# Editing a minibinder against a Methanobrevibacter ASCH domain

The starting design was a helical, 65-residue minibinder that laid its first two helices against an ASCH domain-containing protein from Methanobrevibacter. All structures and outcomes here were predicted by computation, and none was measured in an assay.

Target sequence: MSYKVDKPVNVIKFHKKYYLKMLNGDKTQTMRLARKRLDVKENDIVTAVFPGWDKTLKIKILKIGYKQAKSITDDDAKREGFLTKEGLLNDLKGFYPNMDKWDRLYYYRFKVL

Starting design: MTEKEIDDEFIRLGVKYSRPIREAAIRGGGRSLYDATSLYADASPSQKRKFLEELRAFAREVEAQ

Modelled complex:
């Protein structure tokens, strides 16, 4: 799966480890570093794809915001499908090893249709 | 069971018992199974079977209450 600048965004990639948590409602938010901002708007309906997994989900974008990593809360962790803020931060560091507490992230709240 | 059949069954049970799994993890009694829902997709076939056995055992416990 690749991203193209001149193509409408109708597909969002998620790591396949999130499929079940998204399907079961535990994960209703994704965070991306500001430089990795998704080209979506509130109320967009998009296809969540999971590279290496043969299943997809339709999701509706409900809210878009941003915050610095230092402002991540336990509520963010819950929405991301983690039990604790530490769990979420460790997961984000796995994707973004050079992230520090001042880095900005966009958050996208969604529901699976 | 084929790997696809194991995947389908794990997903089915994971959805059906998602709330008890999360609640048990909060209490500290079922945290490894909650973690399995994230680890599953990258697991080897033998680990997938182990995760499914654990999930089935948990489901039986929930149904026995």
């Amino acid at each position: 799966m690749s991203y193209k600048v001149d193509k409408p965004v109708n597909v969002i990639k998620f790591h396949k480890k999130y499929y079940l948590k998204m399907l079961n409602g535990d994960k209703t938010q994704t965070m991306r570093l500001a430089r990795k901002r998704l080209d979506v708007k509130e109320n967009d309906i998009v296809t969540a794809v999971f590279p290496g997994w043969d299943k997809t989900l339709k999701i509706k974008i409900l809210k878009i915001g941003y915050k610095q990593a230092k402002s991540i809360t336990d509520d963010d962790a819950k929405r991301e499908g983690f039990l604790t803020k530490e769990g979420l931060l460790n997961d984000l560091k796995g994707f973004y090893p050079n992230m520090d507490k001042w880095d900005r992230l966009y958050y996208y709240r969604f529901k699976v249709l | 069971m084929t790997e696809k059949e194991i995947d389908d069954e794990f997903i089915r049970l994971g959805v059906k018992y998602s709330r008890p799994i999360r609640e048990a993890a909060i209490r500290g009694g079922g945290r490894s199974l909650y973690d399995a829902t994230s680890l599953y997709a990258d697991a080897s076939p033998s680990q997938k079977r182990k995760f499914l056995e654990e999930l089935r055992a948990f489901a039986r416990e929930v149904e026995a209450q």

Binder F10, V15, S18 and T37 lay along a target helix bearing L20, L23 and N24. On one side, binder Y40 met target W53, and binder D42 paired with target K16. On the other, binder A25, R31 and Y34 gathered around target L83, a loop residue. Below, residues belong to the binder unless marked as the target's.

## 1. Y34L+Y40N+D42A

In helix 2, Y34 touched target K21 and L83 and hydrogen-bonded to the target G81 backbone. Y40 rested on target W53, and D42 formed a salt bridge with target K16. The mutant ranked far worse than the start and could not be placed reliably. Losing both aromatic rings and a charge pair probably removed too much support.

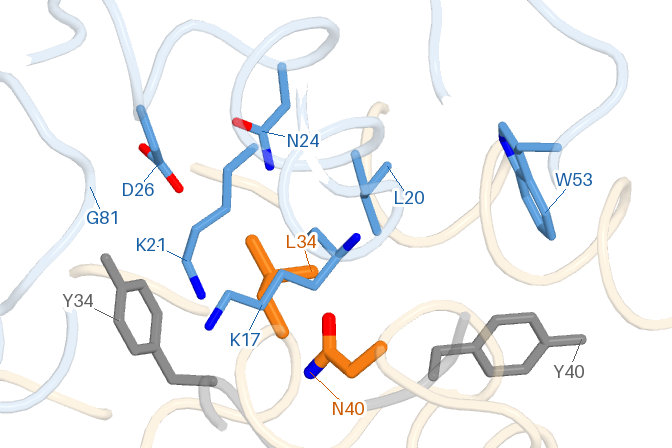
Y34L+Y40N overlaid on the earlier pose near target K21, W53 and G81, with old side chains gray, new ones orange and target residues blue. Only one of the repeated predictions is pictured each time, with dashes for its possible hydrogen bonds; the text goes by what most predictions agree on, which may be fewer bonds.

## 2. G14V+Y34F

G14, in helix 1, only grazed target L20 and N24, while Y34 contacted target K21, G81 and L83. A large predicted gain made this mutant the running best. V14 packed against target L20, and F34 kept target L83 without the hydrogen bond. S18 gained a hydrogen bond to the target N24 backbone, although D8 lost its salt bridge to target K55. Valine may have filled a gap and stiffened the helix, but neither edit was tested alone.

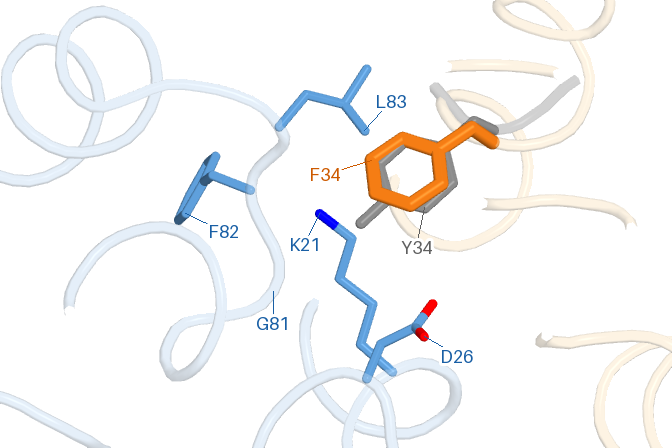
Y34F beside target K21, G81 and L83.

## 3. D7A+V14K

D7, in helix 1, had no stable partner, whereas V14 lay against target L20. The result was a large predicted loss, with no dependable binding pose. A charge placed against leucine was the likelier cause.

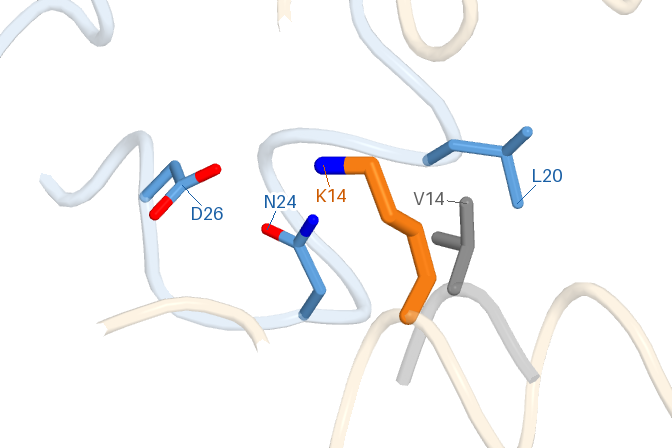
V14K near target L20, N24 and D26.

## 4. D7T+A25L

D7 lacked a steady contact, and A25, further along helix 1, touched target L83. This pair ranked worse than the running best. T7 reached target W53, but L25 scarcely met target L83, and S18 lost its hydrogen bond. Leucine may have been too bulky to sit where alanine had.

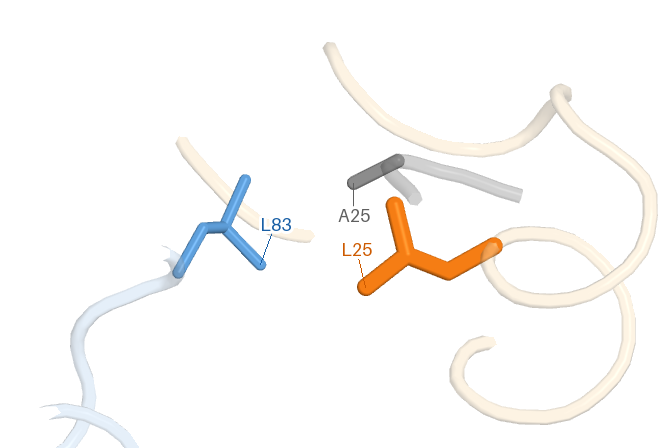
A25L next to target L83.

## 5. V14L+F34D+A41G

V14 contacted target L20, F34 target L83, and A41 target K16 and W53. The edits were expected to hurt greatly, and the binder's placement became uncertain. Aspartate is a poor partner for leucine and glycine loosens helices, so either could have contributed, as could the larger residue at position 14.

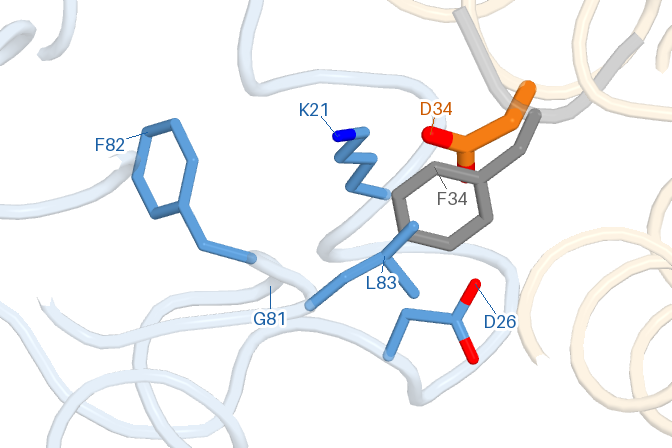
F34D with target K21, D26 and L83.

## 6. D7T+Y40F

D7 made no lasting contact, while Y40 lay against target L20 and W53. The mutant ranked far worse and yielded no trustworthy pose. Because mutant 4 had kept its pose with D7T, the missing tyrosine hydroxyl was the stronger suspect, although the contacts showed no role for it.

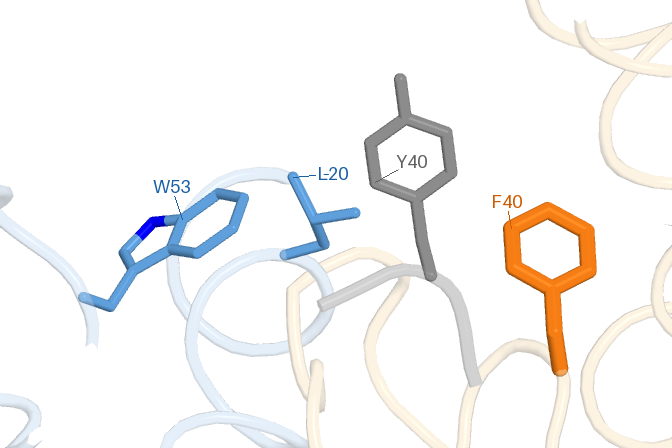
Y40F superimposed on the earlier pose, beside target L20 and W53.

## 7. A25M+R31F

A25 and R31 both touched target L83, from helices 1 and 2 respectively. Replacing them brought a large predicted loss and left the pose unresolved. Both new side chains were hydrophobic, but their size or shape may have crowded the target loop.

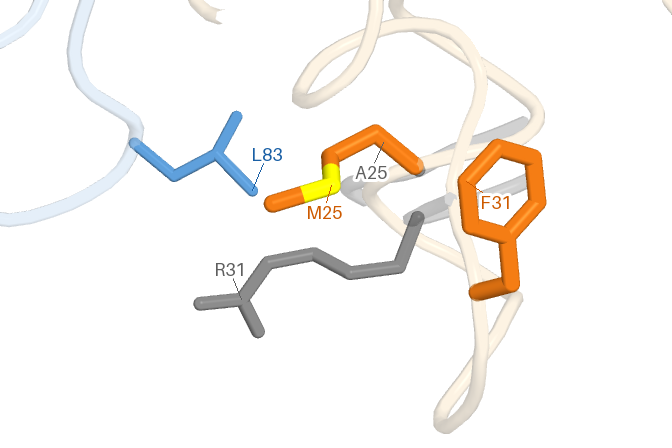
A25M+R31F around target L83.

## 8. T37V+K48R

T37, in helix 2, brushed target K17, L20 and K21, while K48, in helix 3, had no regular partner. The mutant ranked better and became the running best. V37 packed against target L20 and K21, and R48 stayed unengaged. Exchanging a hydroxyl for a methyl plausibly suited the leucine and the lysine's hydrocarbon stem, though T37V was not isolated.

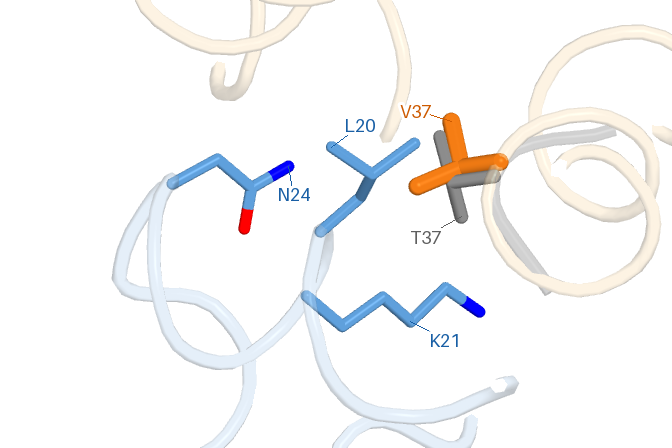
T37V facing target L20, K21 and N24.

## 9. F34I+V37D+Y40V

F34 touched target K21 and L83, V37 target L20 and K21, and Y40 target L20 and W53. The predicted loss was large, and no reliable arrangement emerged. Removing the rings and putting a charge between them probably spoiled the hydrophobic face of helix 2.

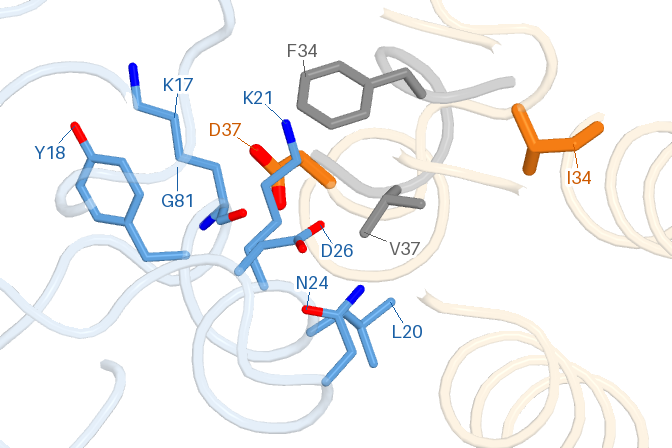
F34I+V37D laid onto the earlier pose, near target L20, K21 and G81.

## 10. R31W+V37W

R31 leaned on target L83, and V37 on target L20 and K21. With tryptophan at both positions, the design ranked far worse and could not be docked with confidence. The large rings may not have fitted, particularly in the space valine had occupied.

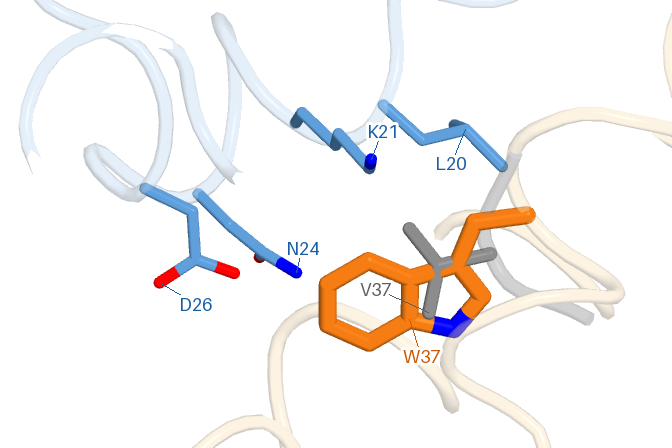
V37W alongside target L20, K21 and N24.

## 11. I6V+L33V+R60A

I6, L33 and R60, one in each helix, had no consistent contact with the target. The ranking was essentially unchanged, and the edits were not kept. The replacements also stayed out of the interface, which probably explained the tolerance, although F34 lost its contact with target K21.

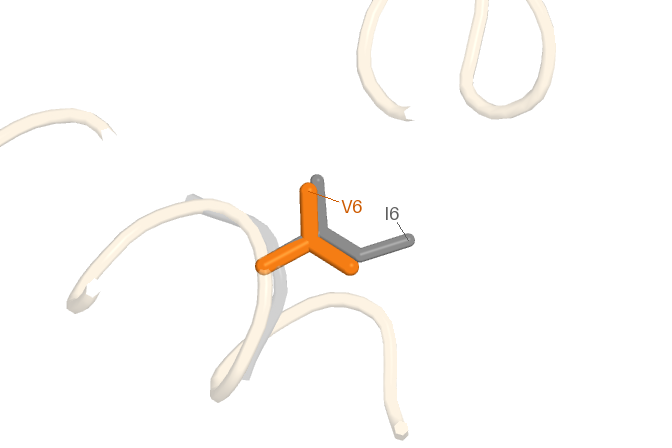
I6V, with no target residue near enough to draw.

## 12. I26E+A41P+D42S

I26, in helix 1, skimmed target L83. In helix 2, A41 touched target K16 and W53, and D42 paired with target K16. The combination gave a predicted gain and was carried forward as the running best. P41 kept alanine's partners, E26 and S42 made only marginal contact, and V37 lost target K21. These contacts did not explain the gain, but the salt bridge was evidently dispensable in this setting.

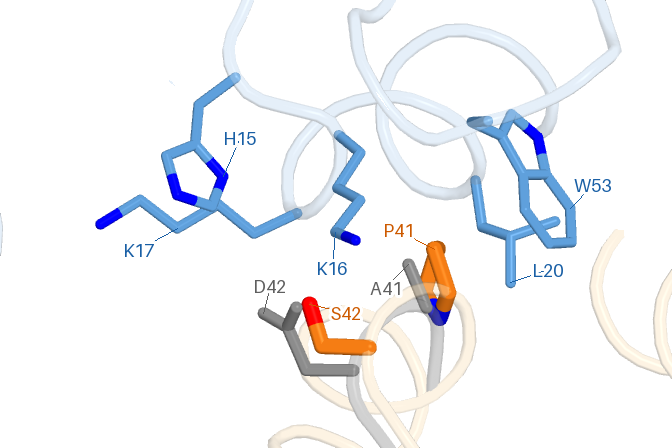
A41P+D42S near target K16, K17 and W53.

## 13. F34V+P41D

F34 rested on target K21 and L83, and P41 on target K16 and W53. This mutant ranked far worse, with no credible pose. Valine probably lacked the ring's reach, and aspartate may have been unsuited to the neighbouring target tryptophan.

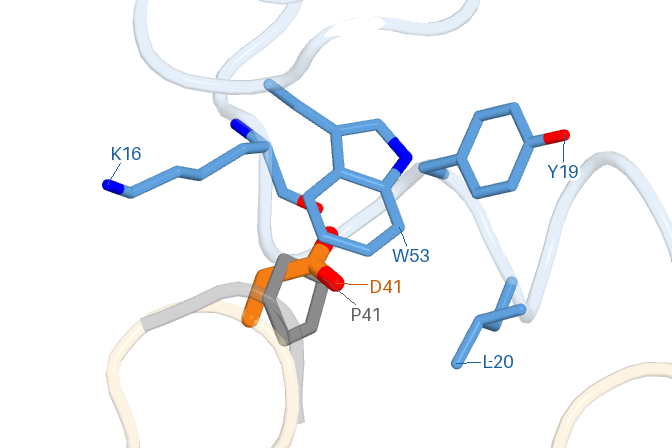
P41D overlaid on the earlier pose, with target K16, L20 and W53.

## 14. V14R+R31E

In the running best, V14 touched target N24 and R31 touched target L83. The edits were expected to hurt badly. R14 formed a salt bridge with target D26, but E31 held no steady contact. The new charge pair apparently could not make up for the lost packing.

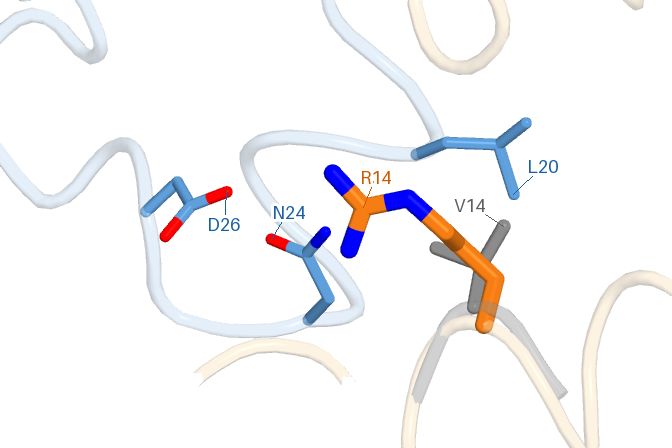
V14R with target L20, N24 and D26.

## 15. F34W+S38E

F34 lay against target K21 and L83, and S38, a turn along helix 2, hydrogen-bonded to target K21. The mutant ranked about level with the running best and was not adopted. W34 additionally reached target D26, G81 and F82, while E38 formed a salt bridge with target K21. There seemed to be room for a larger ring, but the extra contacts brought no predicted advantage.

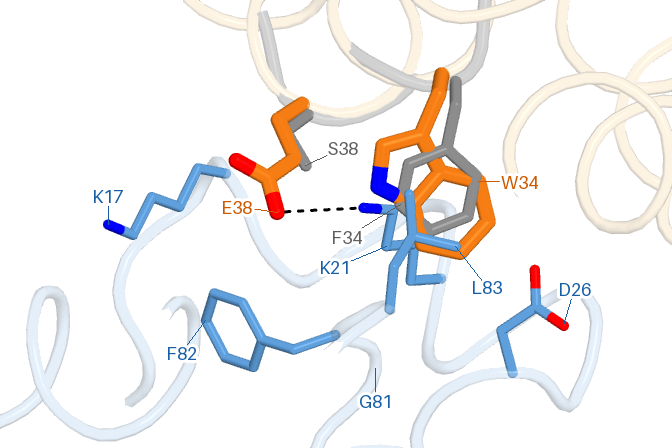
F34W+S38E beside target K21, D26, F82 and L83.

## 16. I11L+P41E

I11, in helix 1, contacted target L20 and K55, and P41 contacted target K16 and W53. A large predicted loss followed. L11 exchanged target K55 for target L23, E41 added target L20, and Y40 lost target W53. Glutamate may have disturbed this largely hydrophobic patch, though I11L could have shared the blame.

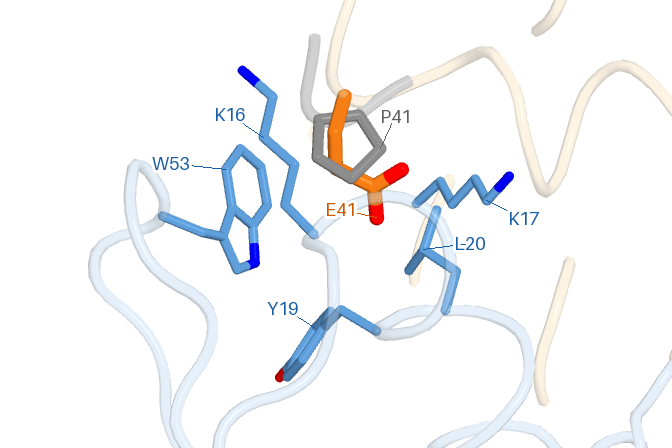
P41E among target K16, L20 and W53.

## 17. I11L+F34Y

I11 sat against target L20 and K55, and F34 against target K21 and L83. The pair ranked worse, even though L11 added target Y19 and L23 and Y34 restored the hydrogen bond to the target G81 backbone. The contacts left the loss unexplained. Burying the hydroxyl may have cost more than its bond returned, or leucine may have fitted less well.

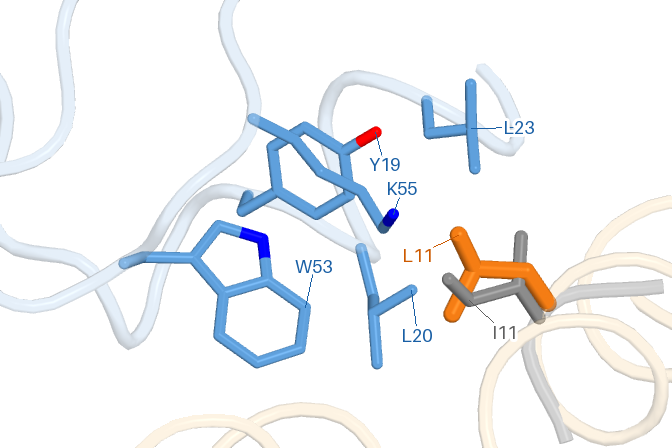
I11L near target Y19, L20, L23 and K55.

## 18. R22M+R48F

R22, in helix 1, formed a salt bridge with target D26, while R48 lightly touched target W53. The mutant ranked far worse, and its position on the target was uncertain. Loss of the salt bridge was a plausible cause, but could not be separated from the effect of R48F.

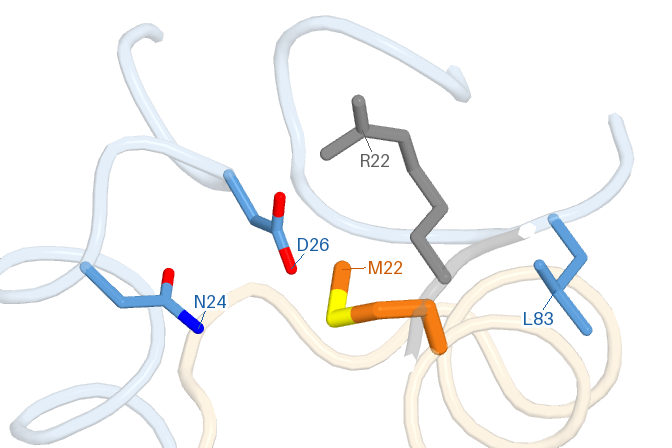
R22M superimposed on the earlier pose, near target N24, D26 and L83.

## 19. I11L+V15S+S38A

I11 touched target L20 and K55, V15 touched target L23 and N24, and S38 hydrogen-bonded to target K21. Together the edits produced a large predicted loss. L11 again added target Y19 and L23, but S15 and A38 made only glancing contacts. Giving up valine's packing and serine's hydrogen bond probably contributed.

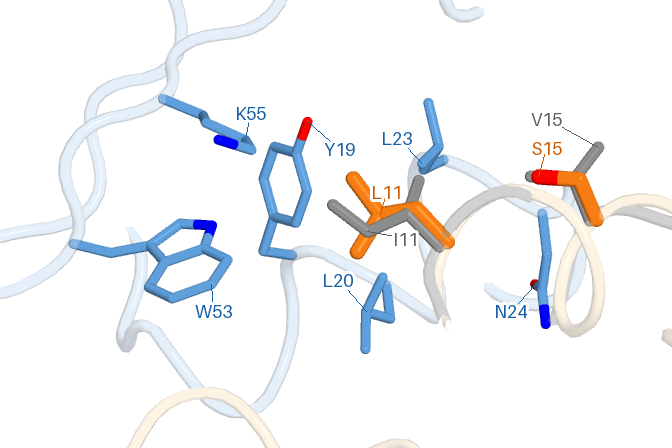
I11L+V15S facing target Y19, L20, L23 and N24.

## The final design and what the predictions favored

Mutant 12 was the best overall and ranked far better than the start, with a confidently predicted interface. It carried G14V+Y34F, T37V+K48R and I26E+A41P+D42S.

Final design: MTEKEIDDEFIRLVVKYSRPIREAAERGGGRSLFDAVSLYPSASPSQRRKFLEELRAFAREVEAQ

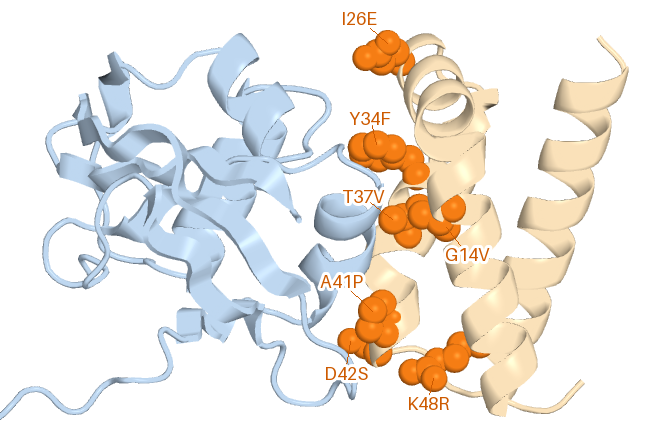
The final complex, with the target pale blue, the binder pale orange and side chains that differ from the start as orange spheres.

The predictions favored a hydrophobic face against the target helix from L20 to N24, built from F10, I11 and compact valines at positions 14, 15 and 37. Aromatic residues flanked it: phenylalanine at 34 against target K21 and L83, with tryptophan tolerated alongside S38E, and tyrosine at 40 against target L20 and W53. Alanine or proline suited position 41, and the small A25 and R31 covered target L83. The best design also kept polar links from S18 to the target N24 backbone, R22 to target D26, and S38 to target K21.

Mutants ranked worse when they put a charge at position 14, 37 or 41, a non-aromatic residue at 34, a larger residue at 25 or leucine at 11, or when they replaced R31 or Y40. Because every mutant combined edits, these preferences remained inferences. Overall, the predictions favored side chains sized to their sites, and extra contacts or salt bridges alone did not ensure a gain.